# Refining a minibinder against TusB

TusB is a subunit of a bacterial sulfurtransferase complex. The site studied here combines a hydrophobic surface, formed by a helix and neighboring strands, with an arginine-rich patch. The minibinder has 66 residues and approaches with two strands, their loops and its helices.

Target sequence: MTMANLYLIDRPFADSALGLLKQDGDAEVVLIQDGVYLGNGASLGKAKRVYAVKRDVERRGLGGFVGKSVQLIDYPELVDILFANKVLNFA

Starting binder: DSSDNYYPLFFKTKGGVLVLIAESESDFNKALKALNRQRKKHGLSPLSPDEASDPENYEKLYKEFQ

A model of the two together, with the target as the first chain:
């Protein structure tokens, strides 16, 4: 059984990732840098889990903007998640 | 200068080797510390900042997990 895809998303490549997410009901997503602007929720399709890097959210003033279902993570958690998963890189 | 805002970190995932481009040295150092924790768990030596940010280590990192 293949593992769920984890989509690492930054803004420049986000459109390609969003197209694939429409068809991936098991997808998990990590938003970094400008990708955190997608954290308002609706555009991420059927993703089961959405993470966003907390420092990237704070640095852009998005603390009240990101959806409640988005889990904010710091760099140690980010590295652990990326290390443990099959990552599709759109950053 | 704008080049000082690029702090690449190369590391292995199950899907291959990634680069994360941290927006600050502090973010890079936090990520590197976490990477070295994972490397220790897998019996690998820690990377220095220079090693972790060097694209020439890409092939080495790719091979470490066979």
């Amino acid at each position: 059984m293949t593992m769920a895809n984890l989509y690492l998303i930054d803004r420049p490549f986000a459109d390609s990732a969003l197209g694939l997410l429409k068809q991936d009901g098991d997808a998990e997503v990590v938003l970094i840098q400008d990708g955190v602007y997608l954290g308002n929720g609706a555009s991420l399709g059927k993703a089961k889990r959405v993470y966003a890097v907390k420092r990237d959210v704070e640095r852009r003033g998005l603390g009240g903007f990101v959806g409640k279902s988005v889990q904010l993570i710091d760099y140690p958690e980010l590295v652990d998640i990326l290390f443990a998963n099959k990552v599709l890189n759109f950053a | 200068d704008s080049s000082d805002n690029y702090y690449p970190l190369f590391f292995k995932t199950k899907g291959g080797v990634l680069v994360l481009i941290a927006e600050s040295e502090s973010d890079f150092n936090k990520a590197l510390k976490a990477l070295n924790r994972q490397r220790k768990k897998h019996g690998l030596s820690p990377l220095s900042p220079d090693e972790a940010s060097d694209p020439e280590n890409y092939e080495k990192l790719y091979k470490e997990f066979q």

Every structure and binding effect described here is computed, not measured. Each variant is built from the working design, the best so far, and compared with it. Substitutions are always in the binder, and the residues they contact belong to the target.

## The binder's strands and the arginine patch

The first variant changes leucine 18 to phenylalanine, glutamate 23 to glutamine and glutamine 38 to leucine. Leu18 rests against the target's Leu8 and Asn89, Glu23 forms salt bridges with Arg59 and Arg60, and Gln38 hydrogen-bonds to Asp80 beside Phe83. In predicted binding, the trio is a step backward from the working design. Phe18 shifts to Val87, Gln23 hydrogen-bonds to Gln33, and Leu38 meets Val79 and Phe83. Several polar links disappear together, so no single substitution can be blamed.

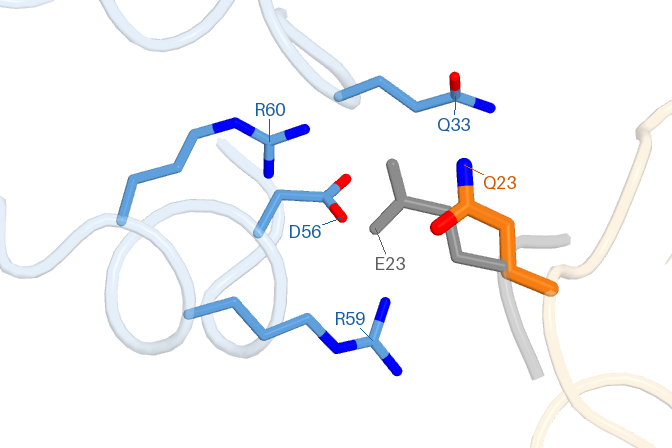
Glutamate 23 to glutamine near target Gln33, Asp56, Arg59 and Arg60, with the old side chain gray, the new one orange and target residues blue. In every panel, a dashed line is a polar contact in that particular model; the description keeps to bonds found in a majority of the models.

Next comes lysine 12 to methionine, at a strand position that only grazes the target's Phe83. The binder's modelled hold is neither tighter nor looser. Methionine stays just as remote, suggesting that removing the charge achieves little without a new contact.

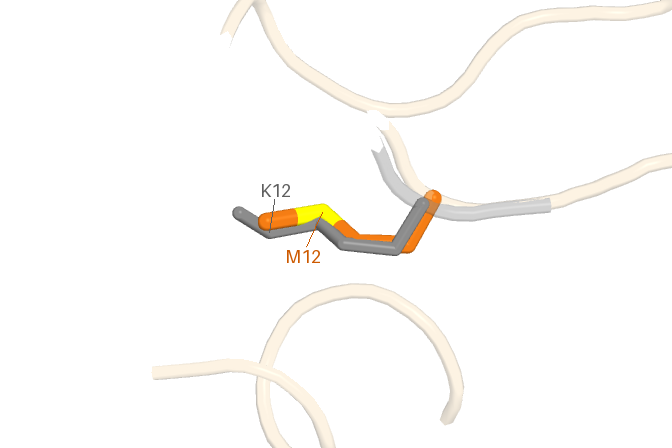
Lysine 12 to methionine, with no target residue close enough to draw.

Lysine 14 to arginine alters a loop residue that touches the target's Met3, Ala84 and Asn85 and hydrogen-bonds to the Ala84 backbone. The computed comparison with the working design is a tie. Arginine keeps Met3 and Asn85 but loses Ala84, whose hydrogen bond therefore seems dispensable.

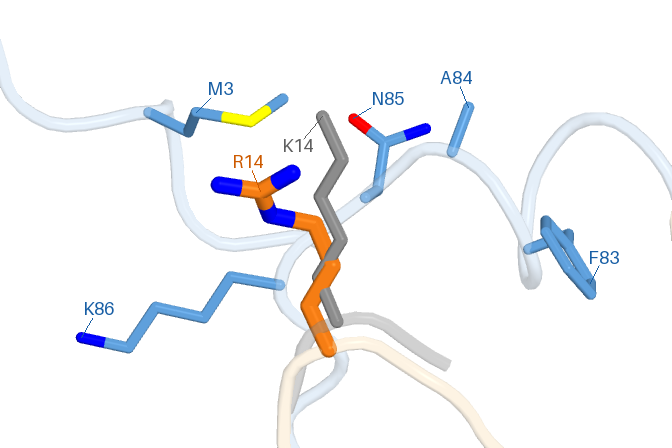
Lysine 14 to arginine beside target Met3, Ala84 and Asn85.

Another variant combines leucine 20 to isoleucine, glutamate 23 to arginine and lysine 30 to asparagine. Leu20 touches the target's Leu82, Glu23 pairs with Arg59 and Arg60, and Lys30 lies against Tyr75 near Arg55. This variant is predicted to engage the target about as strongly as the working design. Ile20 adds Tyr75 and Leu78, Asn30 meets Pro76, and Arg23 rests against Arg59 despite their shared charge. Added packing may offset the lost salt bridges.

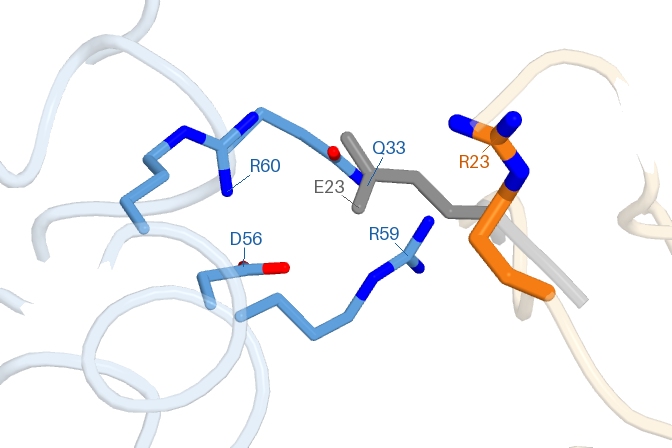
Glutamate 23 to arginine near target Gln33, Asp56, Arg59 and Arg60.

Glycine 15 to aspartate, aspartate 27 to leucine and alanine 31 to lysine follow together. Gly15 skirts the target's Asn85 and Lys86, Asp27 forms salt bridges with Arg55 and Arg59, and Ala31 sits against Tyr75. For predicted binding, this is a large step backward. The variant cannot be placed reliably on the target, so its contacts are unknown. Removing an acid from the arginine patch, crowding Tyr75 and restricting a glycine loop are all plausible costs.

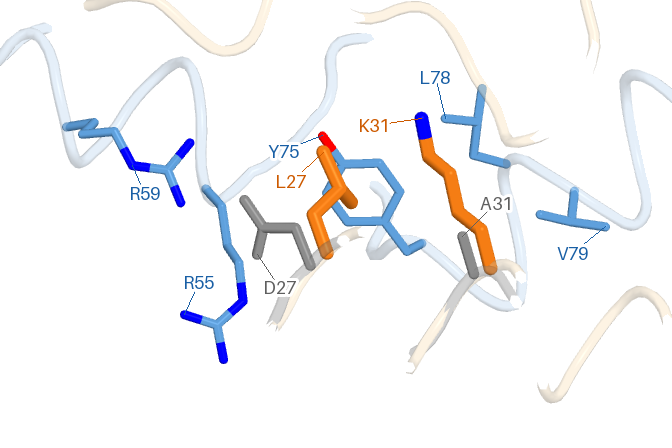
Aspartate 27 to leucine and alanine 31 to lysine, laid onto the earlier design's pose near target Arg55, Arg59 and Tyr75.

Glutamate 23 to glutamine now appears alone. Besides its salt bridges, Glu23 touches the target's Gln33 and sits near the like-charged Asp56. The expected effect on the binder's hold is negligible. Glutamine hydrogen-bonds to Gln33 and Arg59, while the binder's Lys30 gains a salt bridge with the target's Asp74. A neutral side chain of equal reach apparently suffices, which points to the other substitutions, or their combination, for the first variant's loss. The starting binder remains the working design.

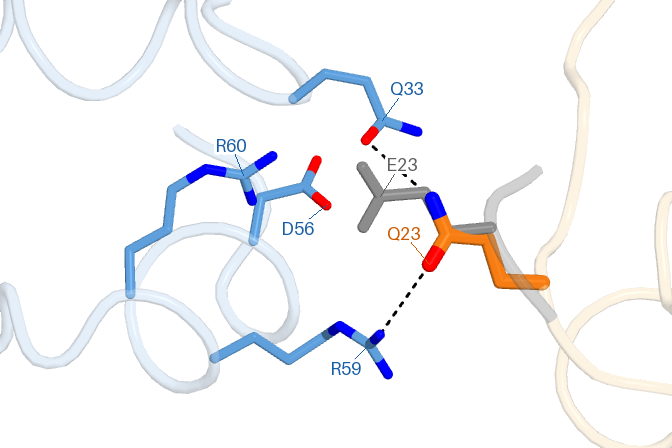
Glutamate 23 to glutamine among target Gln33, Asp56, Arg59 and Arg60.

## The Phe83 surface and the loop facing Gln33

Glutamine 38 to phenylalanine replaces the helix residue that hydrogen-bonds to the target's Asp80 and touches Phe83. The computed advantage goes to the variant, which becomes the working design. The ring lies against Val79, Asp80 and Phe83. Covering this largely nonpolar surface probably outweighs the lost hydrogen bond, although neighboring contacts also shift.

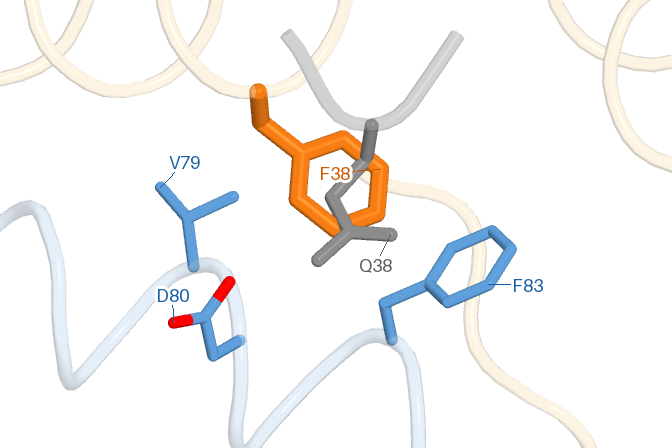
Glutamine 38 to phenylalanine against target Val79, Asp80 and Phe83.

Glutamate 23 to asparagine shortens and neutralizes the side chain that bridges to the target's Arg59 and Arg60. The variant is predicted to engage the target far less strongly than the working design. Asparagine still touches Gln33 and hydrogen-bonds to Arg59. Since glutamine is tolerated, reach is a likelier cause than charge, but the contacts do not explain so large a drop.

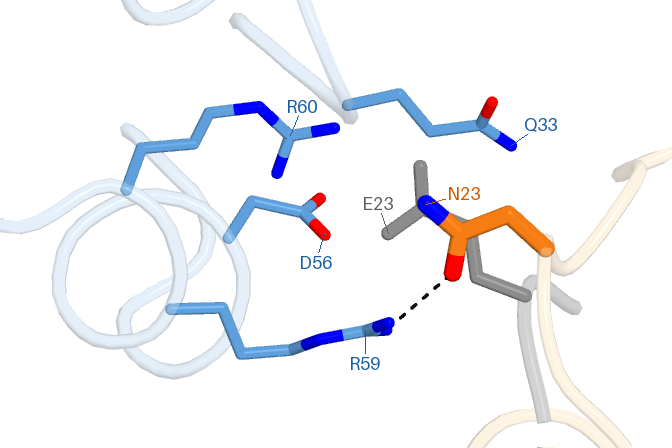
Glutamate 23 to asparagine near target Gln33, Arg59 and Arg60.

Lysine 12 to leucine revisits a residue that only skims the target's Leu82 and Phe83. In modelled binding, it is an improvement, and it joins the working design. Leucine settles against Phe83, and the two backbones form a hydrogen bond. The binder's Leu20 also gains the target's Leu8 and Ile32. Because methionine brings no benefit here, leucine's shape probably matters as well as its hydrophobicity.

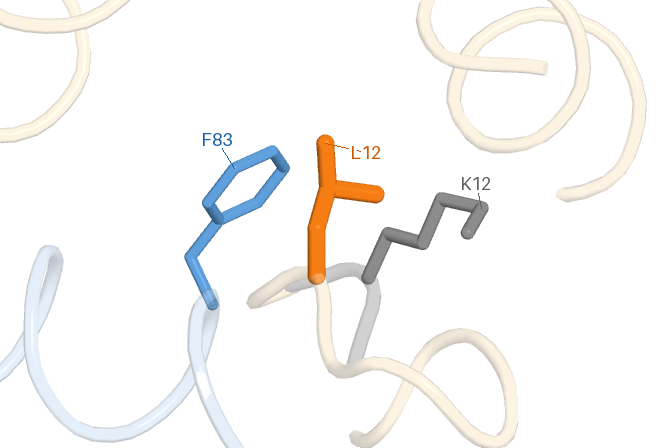
Lysine 12 to leucine beside target Phe83.

Glutamate 23 to alanine trims a side chain that pairs with two target arginines but also lies near the acidic Asp34 and Asp56. The predicted hold is looser. Alanine hardly reaches Gln33 or Arg59. Relief from nearby negative charges seems not to repay the missing contacts, again suggesting a need for length.

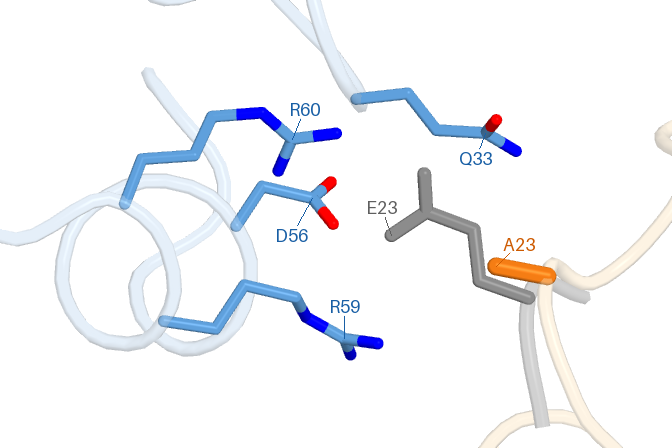
Glutamate 23 to alanine near target Gln33, Asp56, Arg59 and Arg60.

The next variant carries isoleucine 21 to proline, glutamate 23 to arginine and leucine 35 to methionine. The Ile21 backbone hydrogen-bonds to the target's Gln33, Glu23 has its salt bridges, and Leu35 just brushes Val79. Against the working design, the computed result is a tie. Proline loses the hydrogen bond, Met35 stays peripheral, and Arg23 touches Gln33 close to the target's arginines. New contacts from the binder's Leu9 and Phe11 to the target's Tyr75 may compensate.

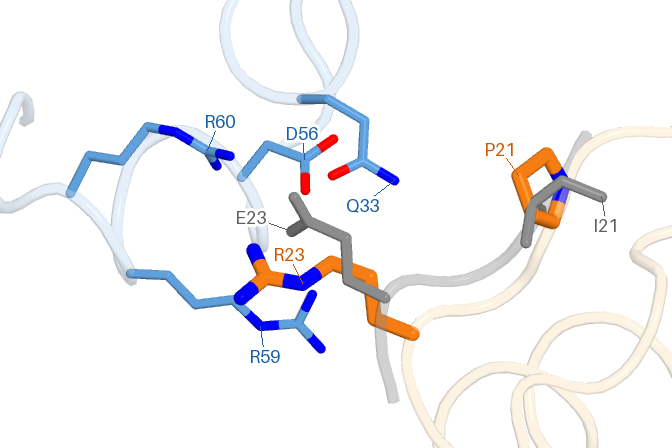
Glutamate 23 to arginine and isoleucine 21 to proline near target Gln33, Arg59 and Arg60.

Leucine 12 to isoleucine swaps isomers where the binder meets the target's Phe83 through both side chain and backbone. The variant is expected to engage the target less strongly than the working design. Isoleucine still touches Phe83, but the backbone hydrogen bond is gone. Branching nearer the backbone may disturb the strand's approach.

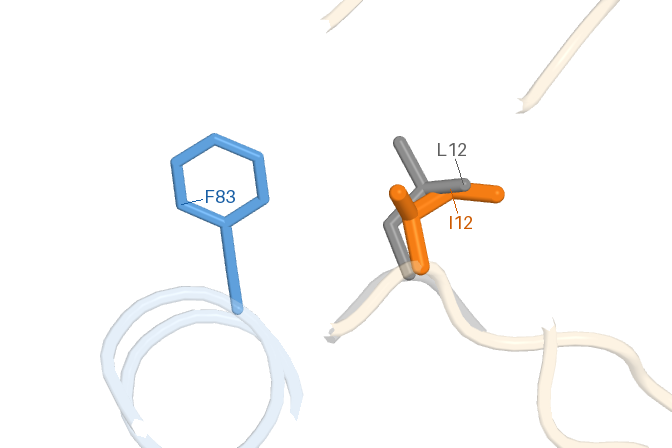
Leucine 12 to isoleucine beside target Phe83.

## The hydrophobic face and its charged rim

Leucine 12 to phenylalanine, leucine 20 to methionine and aspartate 27 to proline come together. Leu12 holds the target's Phe83, Leu20 touches Leu8 and Ile32, and Asp27 pairs with Arg55 and Arg59. In predicted binding, the combination falls far behind the working design. No trustworthy arrangement of the complex emerges. Proline removes the acid and may distort the binder's helix, but its effect cannot be separated from the others.

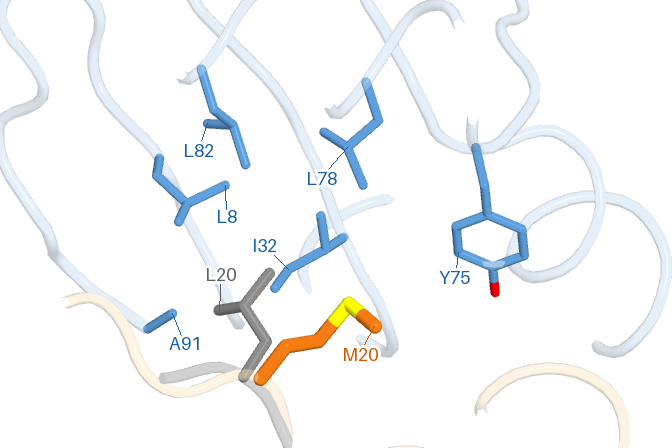
Leucine 20 to methionine near target Leu8, Ile32, Leu78 and Leu82.

Leucine 12 to phenylalanine returns with aspartate 27 to glutamate and lysine 30 to methionine. The original residues contact, respectively, the target's Phe83, its Arg55 and Arg59, and its Arg55 and Tyr75. The modelled hold is looser. Glu27 preserves both salt bridges, and Met30 keeps lysine's packing without the repulsion. Phe12 retains the backbone hydrogen bond but no longer nestles against Phe83, a possible cause that this variant does not isolate.

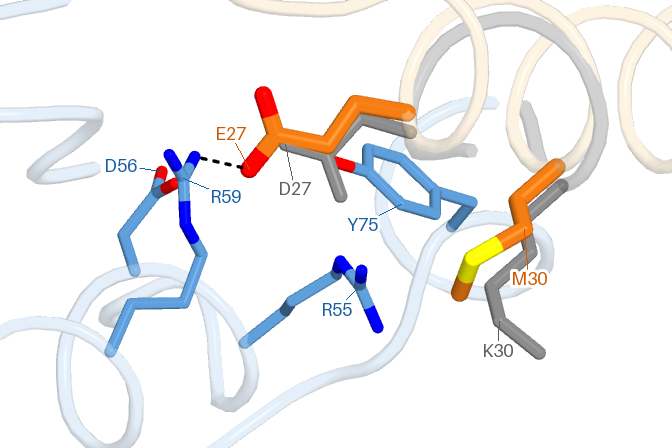
Aspartate 27 to glutamate and lysine 30 to methionine near target Arg55, Asp56, Arg59 and Tyr75.

Threonine 13 to leucine enlarges a strand residue lying against the target's Leu82 and Val87. The predicted advantage goes to the working design. Leu13 keeps both contacts and adds Phe83, but the binder's Leu12 loses its packing and hydrogen bond there. The extra bulk appears to displace a valuable neighbor.

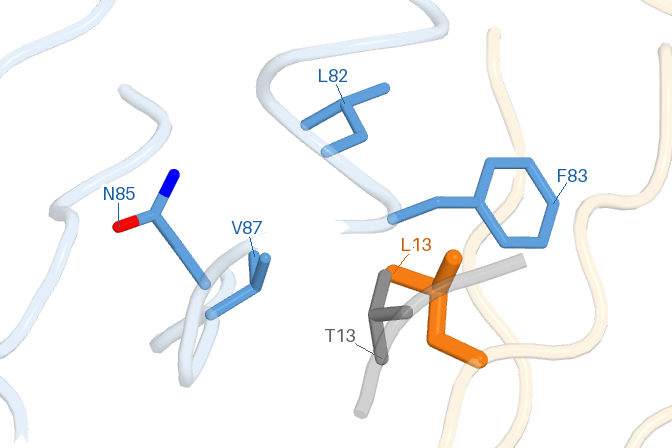
Threonine 13 to leucine among target Leu82, Phe83 and Val87.

Another variant changes leucine 20 to isoleucine, alanine 22 to methionine and phenylalanine 38 to histidine. Leu20 touches the target's Leu8 and Ile32, Ala22 only borders Gln33, and Phe38 covers Val79 and Phe83. This variant is computed to engage the target more strongly, and all three substitutions enter the working design. Ile20 and His38 keep their predecessors' partners, while Met22 reaches Tyr75. Sulfur often sits well against an aromatic ring, making that contact a plausible contributor, though the credit belongs to the set.

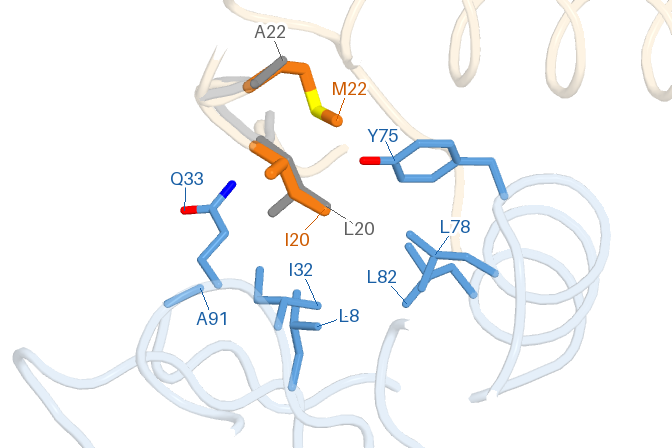
Leucine 20 to isoleucine and alanine 22 to methionine near target Leu8, Ile32, Gln33 and Tyr75.

Leucine 18 to phenylalanine is paired with alanine 31 to glycine and leucine 35 to phenylalanine. Leu18 contacts the target's Leu8 and Val87, Ala31 meets Tyr75, and Leu35 is marginal to Val79. In expected binding, this is a step backward. Phe18 adds Leu82 and Asn89, but the binder's Ile20 loses the target's Leu8, Gly31 nearly leaves Tyr75, and Phe35 gains nothing. Crowding on the strand or a helix loosened by glycine could be responsible.

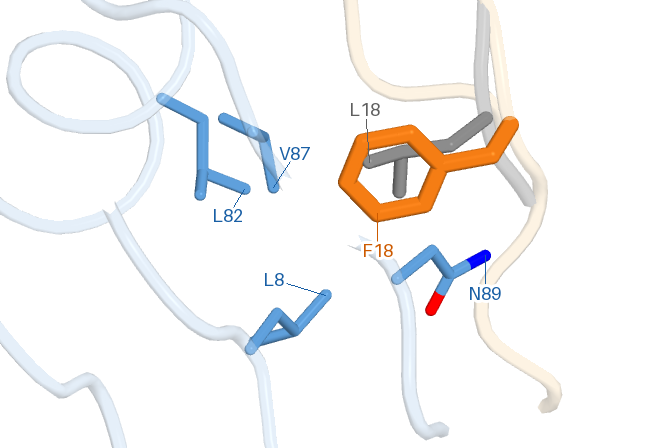
Leucine 18 to phenylalanine among target Leu8, Leu82, Val87 and Asn89.

Phenylalanine 11 to isoleucine removes a ring that rests on the target's Val79 and Leu82. The predicted hold is looser. Ile11 meets Phe83 instead, the binder's Leu12 loses its backbone hydrogen bond, and Thr13 parts from the target's Leu82 and Val87. The ring probably helps position the whole strand.

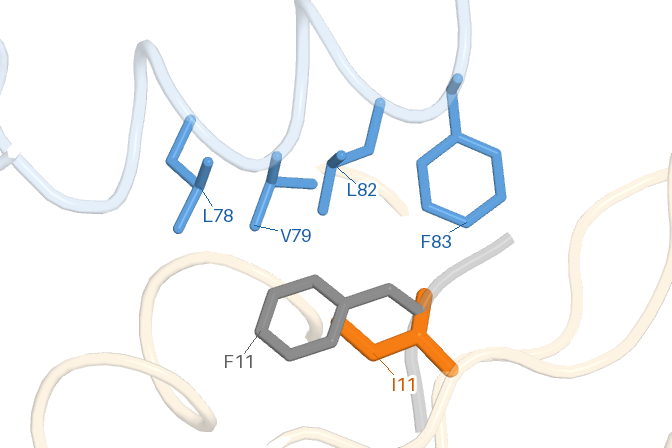
Phenylalanine 11 to isoleucine near target Val79, Leu82 and Phe83.

## What the TusB surface favors

The best design overall carries lysine 12 to leucine, leucine 20 to isoleucine, alanine 22 to methionine and glutamine 38 to histidine, the last by way of phenylalanine. It is predicted to bind far better than the starting binder, with a confidently modelled interface.

Final binder: DSSDNYYPLFFLTKGGVLVIIMESESDFNKALKALNRHRKKHGLSPLSPDEASDPENYEKLYKEFQ

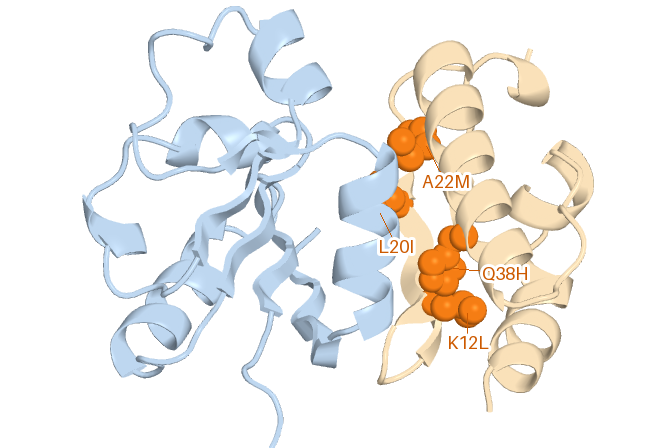
The final complex, with the target pale blue, the binder pale orange and side chains that differ from the start as orange spheres.

The predictions favor a closely fitted strand along the target's Val79, Leu82, Phe83 and Val87. On the binder, that means aromatic Phe11, compact Thr13 and Leu12 with its backbone hydrogen bond to the target's Phe83. Isoleucine at 11 or 12 and leucine at 13 each lose that bond and are best avoided. A ring at binder position 38 suits the same surface, which the binder's His42 and Phe65 also touch.

The binder's Leu18 and Ile20 supply aliphatic cover for the target's Leu8, Ile32 and Val87, while its Met22 and small Ala31 meet the target's Tyr75. Phenylalanine at binder position 12 or 18 appears only in combinations with weaker predicted binding.

At the arginine patch, the predictions favor reach at binder position 23: glutamate or glutamine serves, and arginine is tolerated in combinations, whereas asparagine and alanine are disfavored. Keeping the binder's Asp27 opposite the target's Arg55 and Arg59 is prudent, since both variants lacking an acid there fare much worse, though each has other substitutions too.